Designing a minibinder against a thioredoxin family protein from Bullifex

Our target is a thioredoxin family protein from Bullifex, and what we have of it may be a single domain. Proteins of this family often carry a pair of cysteines that take part in redox chemistry. Here is the sequence we are targeting.

Target sequence: MGLFSFNKNKEEITPVKGSLKNIKVLGAGCSTCHKQYEYAQAACKELGLNIEVEYITDLEKIMEYGMMSMPLIVINDKVAAKGKLVRTADVKKLIEDNLL

The site we care about is mostly greasy. Helices contribute C33, L59, E60, I62, M63, M67 and M68, and loops add A28, C30, T57, D58, G66, M70, P71 and G83. So we have a run of methionines and a leucine, one acidic side chain at E60, and stretches of exposed backbone. The binder is a 77-residue minibinder made of helices.

Starting binder sequence: DRAVDEAIEAVLTATPDEAGRIVKDFFRQFFGDDDEDYAENAEALGRNAVRQPKDRAKRERFLRALLEDIVRFFRRR

Predicted structure:
């Protein structure tokens, strides 16, 4: 048995507001990059967004952005944060800034 | 840069796990024990730079870009 205060009510068809097309986390697959991916997933969930965070470890793609810029957060194909671990609350702010 | 060239030669002859350690040690020469998140990132990138590309020239290219980025990152602090 778990706590069921989790979102049982009608989250109606939540309108996707703004223009969030994609959110990506790029990284080398280390523990910090996995944490960044998890924080980004949590941010999307807390905002009620129906979007999957992409986790990219391909070296050719990482090279396009700079290898020491990892972990990298890309929102709507624009770099939103780089070079540090950004916690869930701050990822939410980055997403909100790009929904306008 | 002589430090980059020496590290590249060592990494290109190493296994992926050894390559990761060499790149991490290279990072730590500049940053010490601070920034463990970056050090782990550098280690993983070093491992992947020898594991993913099938071409030695491509492996060297990614590795050089990584090591030079570490140096540039240090100089900007």
């Amino acid at each position: 048995m778990g706590l069921f205060s989790f979102n049982k009510n009608k989250e109606e068809i939540t309108p996707v507001k703004g223009s969030l097309k994609n959110i990506k986390v790029l990284g080398a697959g280390c523990s910090t990059c996995h944490k960044q991916y998890e924080y980004a997933q949590a941010a999307c969930k807390e905002l009620g967004l129906n979007i999957e965070v992409e986790y990219i470890t391909d070296l050719e793609k990482i090279m396009e952005y700079g290898m020491m810029s990892m972990p990298l957060i890309v929102i709507n194909d624009k770099v939103a944060a780089k070079g540090k671990l950004v916690r869930t609350a701050d990822v939410k702010k980055l997403i909100e800034d790009n929904l306008l | 840069d002589r430090a980059v060239d020496e590290a590249i030669e060592a990494v290109l002859t190493a296994t992926p796990d050894e390559a990761g350690r060499i790149v991490k040690d290279f990072f730590r020469q500049f940053f010490g024990d601070d920034d463990e998140d970056y050090a782990e990132n550098a280690e993983a990138l070093g491992r992947n730079a020898v594991r993913q590309p099938k071409d030695r020239a491509k492996r060297e290219r990614f590795l050089r870009a990584l090591l030079e980025d570490i140096v540039r990152f240090f100089r900007r602090r």

Both the structures and the outcomes in this talk are computed, by scoring interfaces that a model generated; nothing was measured, and whether any of these designs really binds is unknown.

In the starting model, the binder's third and fourth helices do most of the work. On helix 3, Y38 lies on target M68, N41 on C30, A44 and L45 on A28, and N48 and Q52 near L59. On helix 4, F62 covers L59, E60 and M63, while L66, I70 and F73 meet M67 and M68. K58 pairs its positive charge with E60. Each mutant starts from the best design so far, and only a predicted improvement replaces it.

The first mutant carries D37S+I70Q. Shown here is this binder with both substitutions, which is predicted to underperform the best design so far in binding the target. D37, on helix 3, hydrogen-bonds to target T32, and I70, on helix 4, rests against M68. With S37 and Q70 the model finds no arrangement it trusts. Plausibly the polar glutamine suits the methionine less well than isoleucine does, but the two changes come together, so neither can be blamed alone. The starting design stays in place.

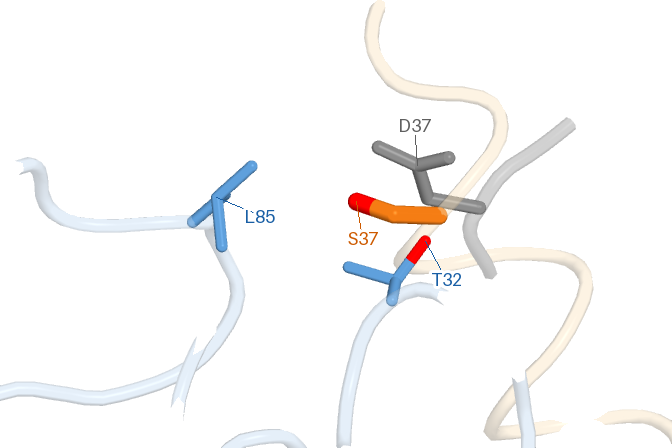
D37S, with the old side chain in gray, the new one in orange, and target residues T32 and L85 in blue. In every panel, a dashed line is a polar contact in that particular model; the discussion ignores those that don't recur across predictions.

Next, L66Y, in the middle of helix 4. Predicted affinity annotation for L66Y: decline from the best design so far. L66 sits on target M67, a purely greasy contact. The tyrosine is larger and brings a hydroxyl group, and the model no longer places the binder with confidence. Since this is a single substitution, the predicted loss belongs to it, and the likely reason is that added size or polarity fits poorly here. L66 is kept.

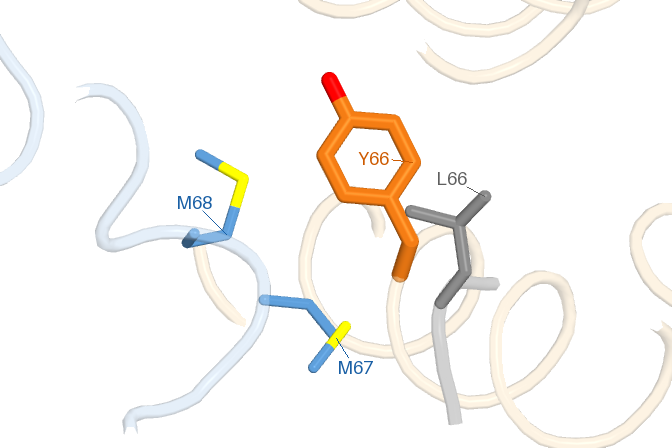
L66Y beside target residues M67 and M68.

The same position comes back in E40L+L66F. If we introduce this pair, what we should see is roughly steady binding, as predicted. E40 on helix 3 hydrogen-bonds to target S31; L40 gives that up and only grazes C30, S31 and T32. F66 leaves M67 and settles on L59 and M63 instead, while D69 gains contact with G66. An aromatic ring without a hydroxyl seems to be tolerated here, at least alongside L40. With no predicted gain, the pair is not carried forward.

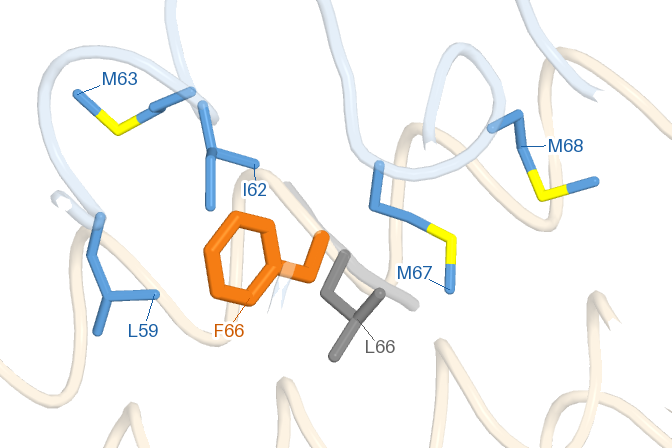
L66F among target residues L59, I62, M63, M67 and M68.

Now two substitutions on helix 3, N41I+N48Q. If these are made, the binder is predicted to bind the target better. N41 touches C30 and hydrogen-bonds to the backbone of M70. I41 drops that hydrogen bond but spreads over C30, C33, M67 and M70. Q48 loses N48's hydrogen bond to the backbone of A28 and sits only lightly near A28, T57 and L59. Elsewhere F27 reaches M67, Y38 gains hydrogen bonds to the backbone of M68 and M70, and P53 lets go of L59. A greasy side chain at 41 probably suits this sulfur-rich pocket, though the pair is not separated. Both substitutions are carried forward, and this mutant is now the best design so far.

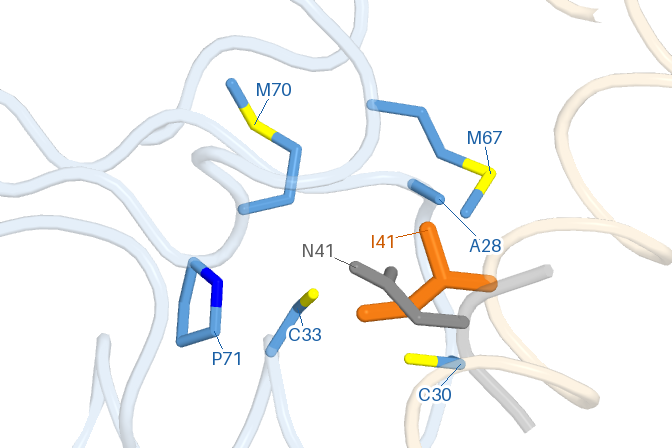
N41I with target residues A28, C30, C33, M67, M70 and P71.

K58T goes to the start of helix 4. Shown here is this binder carrying K58T, which is predicted to match the best design so far, more or less, in binding the target. K58 lies against E60 and forms a salt bridge with it. T58 is shorter and uncharged, and keeps no lasting contact with the target. So the model loses an opposite-charge pair at little predicted cost, which suggests this salt bridge is not essential. K58 stays.

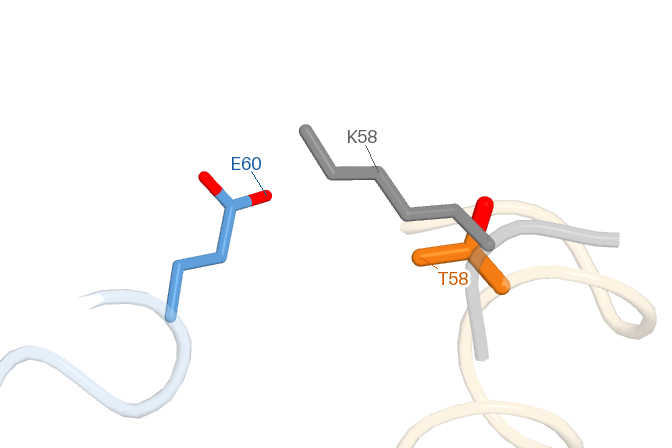
K58T near target residue E60.

Two more substitutions, A44V+I70R. Predicted affinity annotation for A44V+I70R: a large decline from the best design so far. A44 is a small residue on helix 3 lying against target A28, and I70 now touches M67. With V44 and R70 the model has no arrangement it can stand behind. A charged arginine is an unlikely partner for a methionine, and valine is bulkier where alanine meets alanine, but we can't say how the damage divides. Neither goes forward.

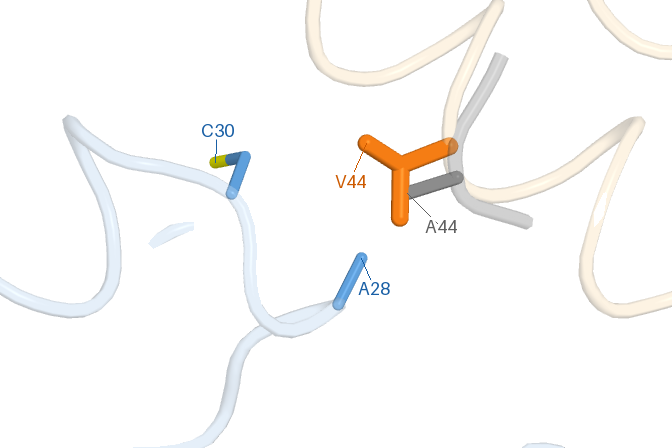
A44V beside target residues A28 and C30.

F73Y changes the far end of helix 4. If we introduce F73Y, what we should see is about the same predicted binding. F73 lies on M68, and so does Y73. The ring is kept and only a hydroxyl is added, which probably explains why so little changes. K58 loses its packing against E60 in this model, without an evident penalty. F73 remains in the best design so far.

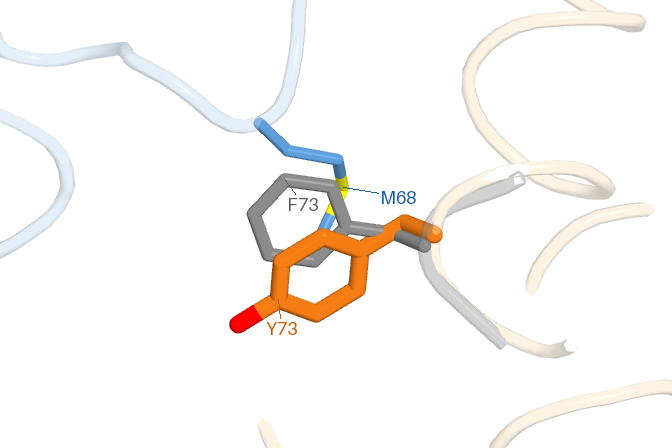
F73Y against target residue M68.

Then a group of four, I41V+A49W+D69F+I70Y. If these are made together, the binder is predicted to bind the target far worse. Before the change, I41 covers C30, C33, M67 and M70; A49 only brushes L59; D69 touches G66 and hydrogen-bonds to the backbone of M67 and M68; and I70 sits on M67. Afterwards, none of the four has a reliable placement. Two small or polar residues become large aromatics, and crowding is a fair guess, but the group can't be untangled. All four are dropped.

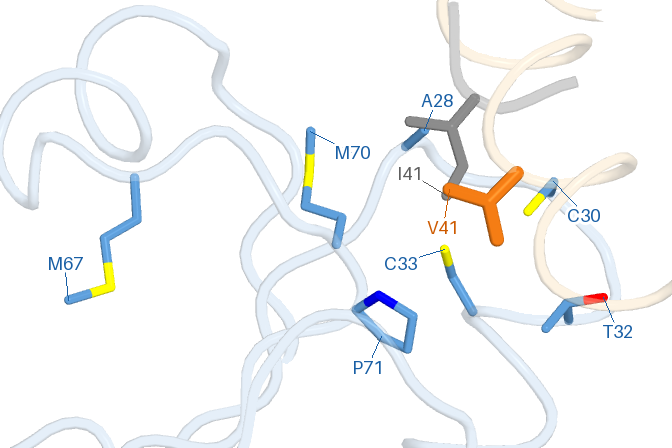
I41V surrounded by target residues A28, C30, T32, C33, M67, M70 and P71.

D37E lengthens an acidic side chain on helix 3. Shown here is this binder carrying D37E, which is predicted to come out about level with the best design so far in binding the target. D37 hydrogen-bonds to T32 and rests on it; E37 merely grazes T32. The negative charge is kept while the contact fades, so that hydrogen bond appears to count for little in the prediction. D37 stays.

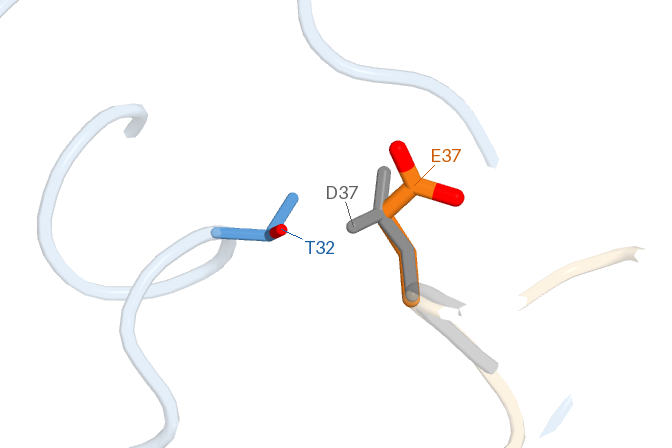
D37E near target residue T32.

F62Y sits near the middle of the helix 4 face. Predicted affinity annotation for F62Y: no clear departure from the best design so far. F62 lies over L59 and E60. Y62 does the same and adds a hydrogen bond to E60, while K58 stops packing on E60. The new polar contact may be offset by that loss, though the contacts don't settle it. F62 is retained.

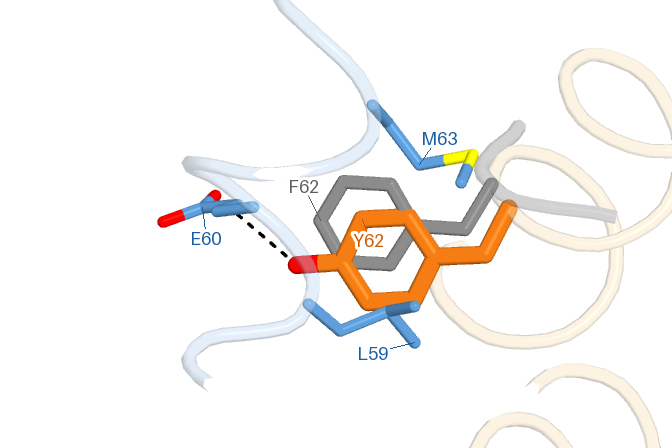
F62Y with target residues L59, E60 and M63.

F62I+F73I replaces two rings on helix 4 with branched aliphatics. If we introduce both, what we should see is nearly unchanged predicted binding. I62 moves from L59 and E60 to L59 and M63, and I73 stays on M68. A42 and L66 pick up M68 and A65 picks up M63, but F27 loses M67 and Y38 loses its hydrogen bonds to the backbone of M68 and M70. Both positions seem to accept greasy side chains with or without a ring. The phenylalanines are kept.

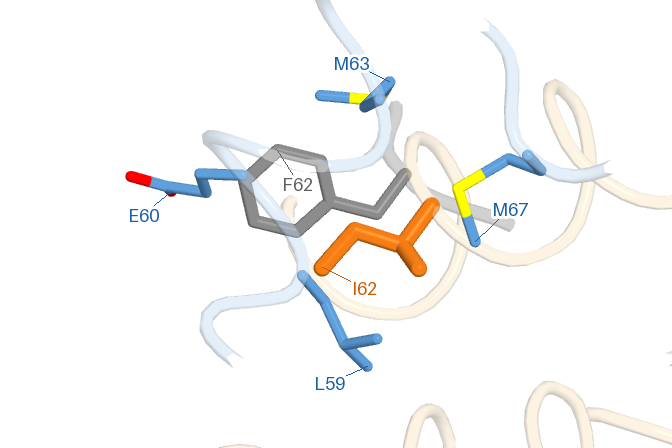
F62I among target residues L59, E60, M63 and M67.

Y38R, on helix 3, trades an aromatic residue for a long charged one. If Y38R is made, the binder is predicted to bind the target better. Y38 hydrogen-bonds to the backbone of M68, M70 and G83 and packs on M68 and G83. R38 keeps all of that except the bond to M70. F31 now touches M68 and E40 hydrogen-bonds to T32, while K58 loses E60 and L66 loses M63. Arginine can probably do both jobs here, its long chain lying on the surface while its polar end bonds to backbone. As a single substitution it earns the credit, and R38 joins the best design so far.

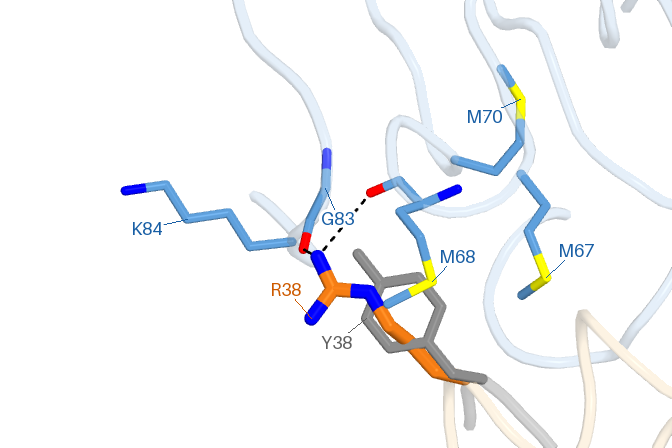
Y38R with target residues M67, M68, M70, G83 and K84.

F31I+D37H comes next. Shown here is this binder carrying both, which is predicted to underperform the best design so far in binding the target. F31, on helix 2, touches M68, and I31 has no lasting contact. H37 keeps the hydrogen bond and packing to T32 and adds L85. The lost contact at 31 is the likelier cause, but with two substitutions that remains a guess. Neither is kept.

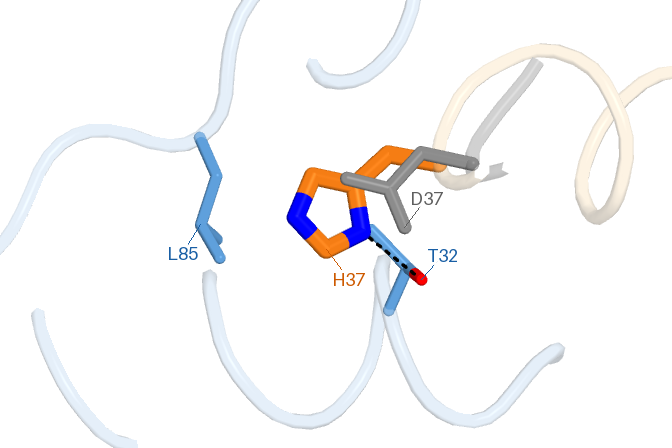
D37H near target residues T32 and L85.

P53A is in the loop before helix 4. Predicted affinity annotation for P53A: improvement over the best design so far. Neither P53 nor A53 holds a steady contact with the target. Around it, F62 gains M63 and I70 gains M68, while F31 loses M68, D37 loses its packing on T32, and E40 loses its hydrogen bond to T32. Any benefit must be indirect, and the contacts don't say how it arises. A53 is carried forward.

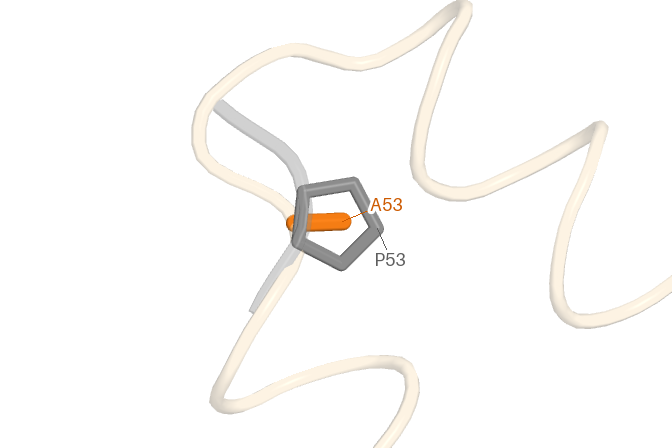
P53A, where no target residue is close enough to be drawn.

Four substitutions together, I22L+D33G+R51L+K58Q. If we introduce them, what we should see is tighter predicted binding. Positions 22, 33 and 51 have no steady target contact before or after. At 58, the salt bridge to E60 becomes a hydrogen bond from an uncharged glutamine, and R38 regains its packing on G83. The contacts don't show which change matters, so the group shares the credit. All four enter the best design so far.

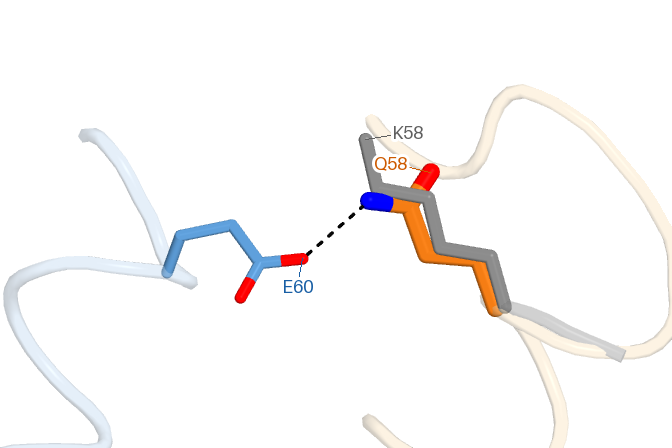
K58Q beside target residue E60.

V50I+D69E follows. If this pair is made, the binder is predicted to bind the target about equally well. Position 50 makes no steady contact either way. D69 packs on M67 and hydrogen-bonds to its backbone; E69 keeps this and adds G66 and the backbone of M68. Against that, F27 loses M68 and R38 loses its packing on G83. Gains and losses may roughly cancel. The pair is set aside.

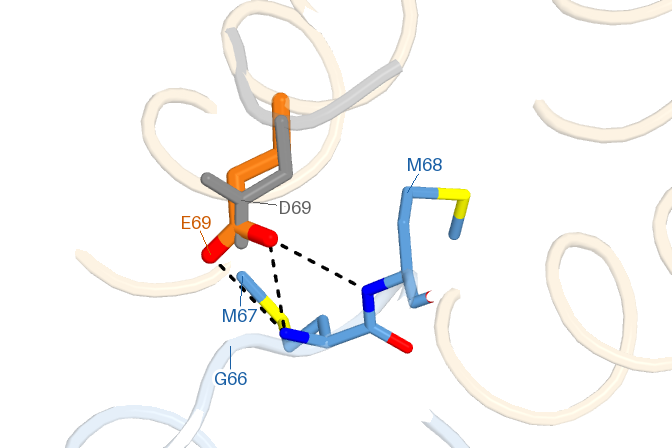
D69E, from the V50I+D69E mutant, with target residues G66, M67 and M68.

D5R, on helix 1, reverses a charge. Shown here is this binder carrying D5R, which is predicted to be about even with the best design so far in binding the target. Neither D5 nor R5 has a steady contact with the target, which fits the small effect. A65 does pick up M63. D5 stays.

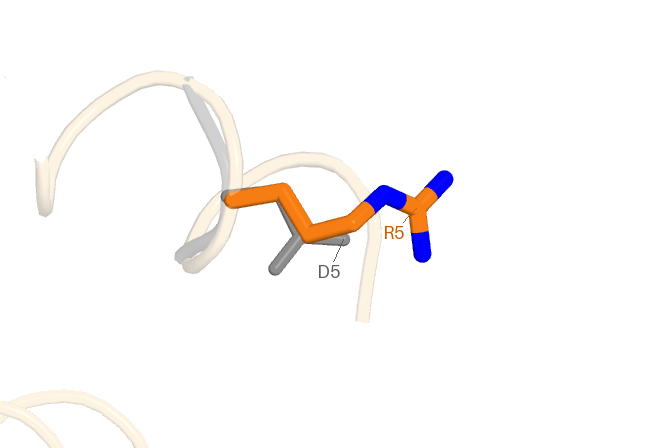
D5R, with no target residue close enough to be drawn.

Another four, A42F+Q48Y+Q52I+D69Y. Predicted affinity annotation for this group: a large decline from the best design so far. A42 only skims M68, Q48 lies on L59, Q52 packs on L59 and hydrogen-bonds to the backbone of T57 and L59, and D69 holds M67 and its backbone. None of the replacements settles into a trusted position. Three bulky rings arrive and two backbone-bonding side chains go, so crowding and lost polar contacts are both possible causes. None of the four is adopted.

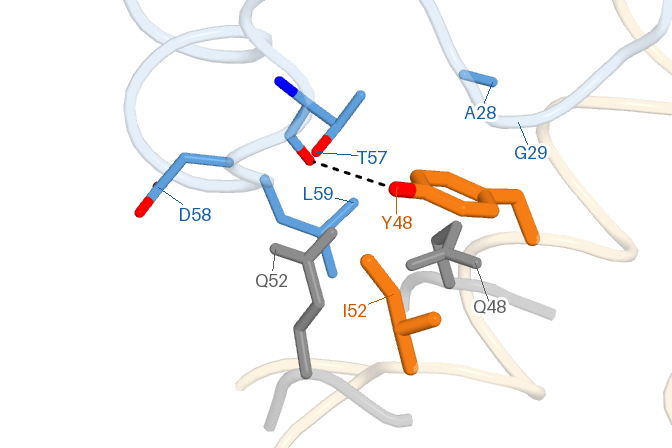
Q48Y and Q52I with target residues A28, G29, T57, D58 and L59.

Finally D69E on its own. If we introduce D69E, what we should see is essentially steady predicted binding. As before, E69 keeps the packing on M67 and the hydrogen bond to its backbone, and adds G66 and the backbone of M68, while F27 loses M68. The longer acid seems able to do the same job without a clear advantage. D69 remains.

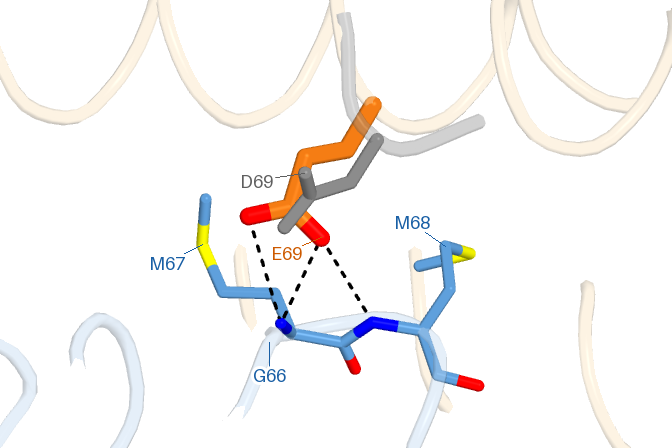
D69E alone, with target residues G66, M67 and M68.

That leaves the mutant with I22L+D33G+R51L+K58Q as the overall best. It also carries N41I, N48Q, Y38R and P53A, and it is predicted to bind far better than the starting design, with a confidently modelled interface.

Final binder sequence: DRAVDEAIEAVLTATPDEAGRLVKDFFRQFFGGDDEDRAEIAEALGRQAVLQAKDRAQRERFLRALLEDIVRFFRRR

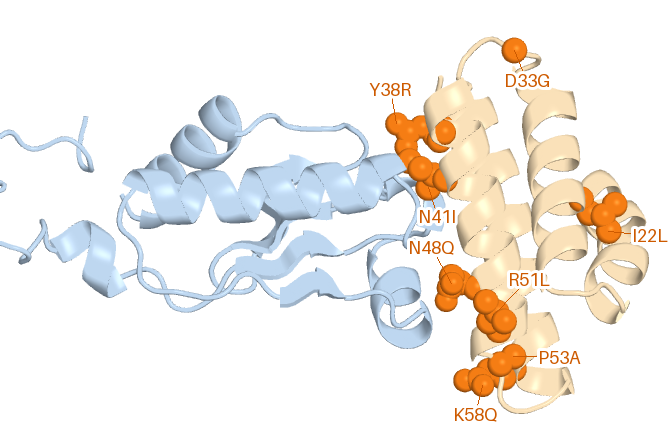
The whole final complex, with the target in pale blue, the binder in pale orange, and side chains that differ from the start as orange spheres.

So what does this target want from a binder? The predictions favor a greasy helix 4 over L59, M63, M67 and M68. Positions 62 and 73 accept phenylalanine, tyrosine or, when changed together, isoleucine. Position 66 is pickier: leucine serves well, tyrosine alone hurts, and phenylalanine holds level beside E40L. At 70, keep isoleucine; glutamine, arginine and tyrosine all appear in losing mutants, though never alone.

On helix 3, the predictions favor arginine at 38, bonding to the backbone around M68, M70 and G83, and isoleucine at 41 against C30 and M70, with the caution that it arrived alongside N48Q. Keep 44 small against A28, and keep glutamine at 52 for the backbone of T57 and L59; both suggestions rest on grouped changes. At 69, an acid of either length holds the backbone of M67, while aromatics there appear only in mutants that fail badly.

Around E60, a salt bridge from 58 looks dispensable: threonine holds level, and glutamine belongs to a winning group. In the final model R61 still pairs with E60. The thing to avoid is putting charge or bulky rings into the tight, greasy parts of this site, especially several at once. And positions with no target contact still deserve attention, since P53A is predicted to help without touching the target at all.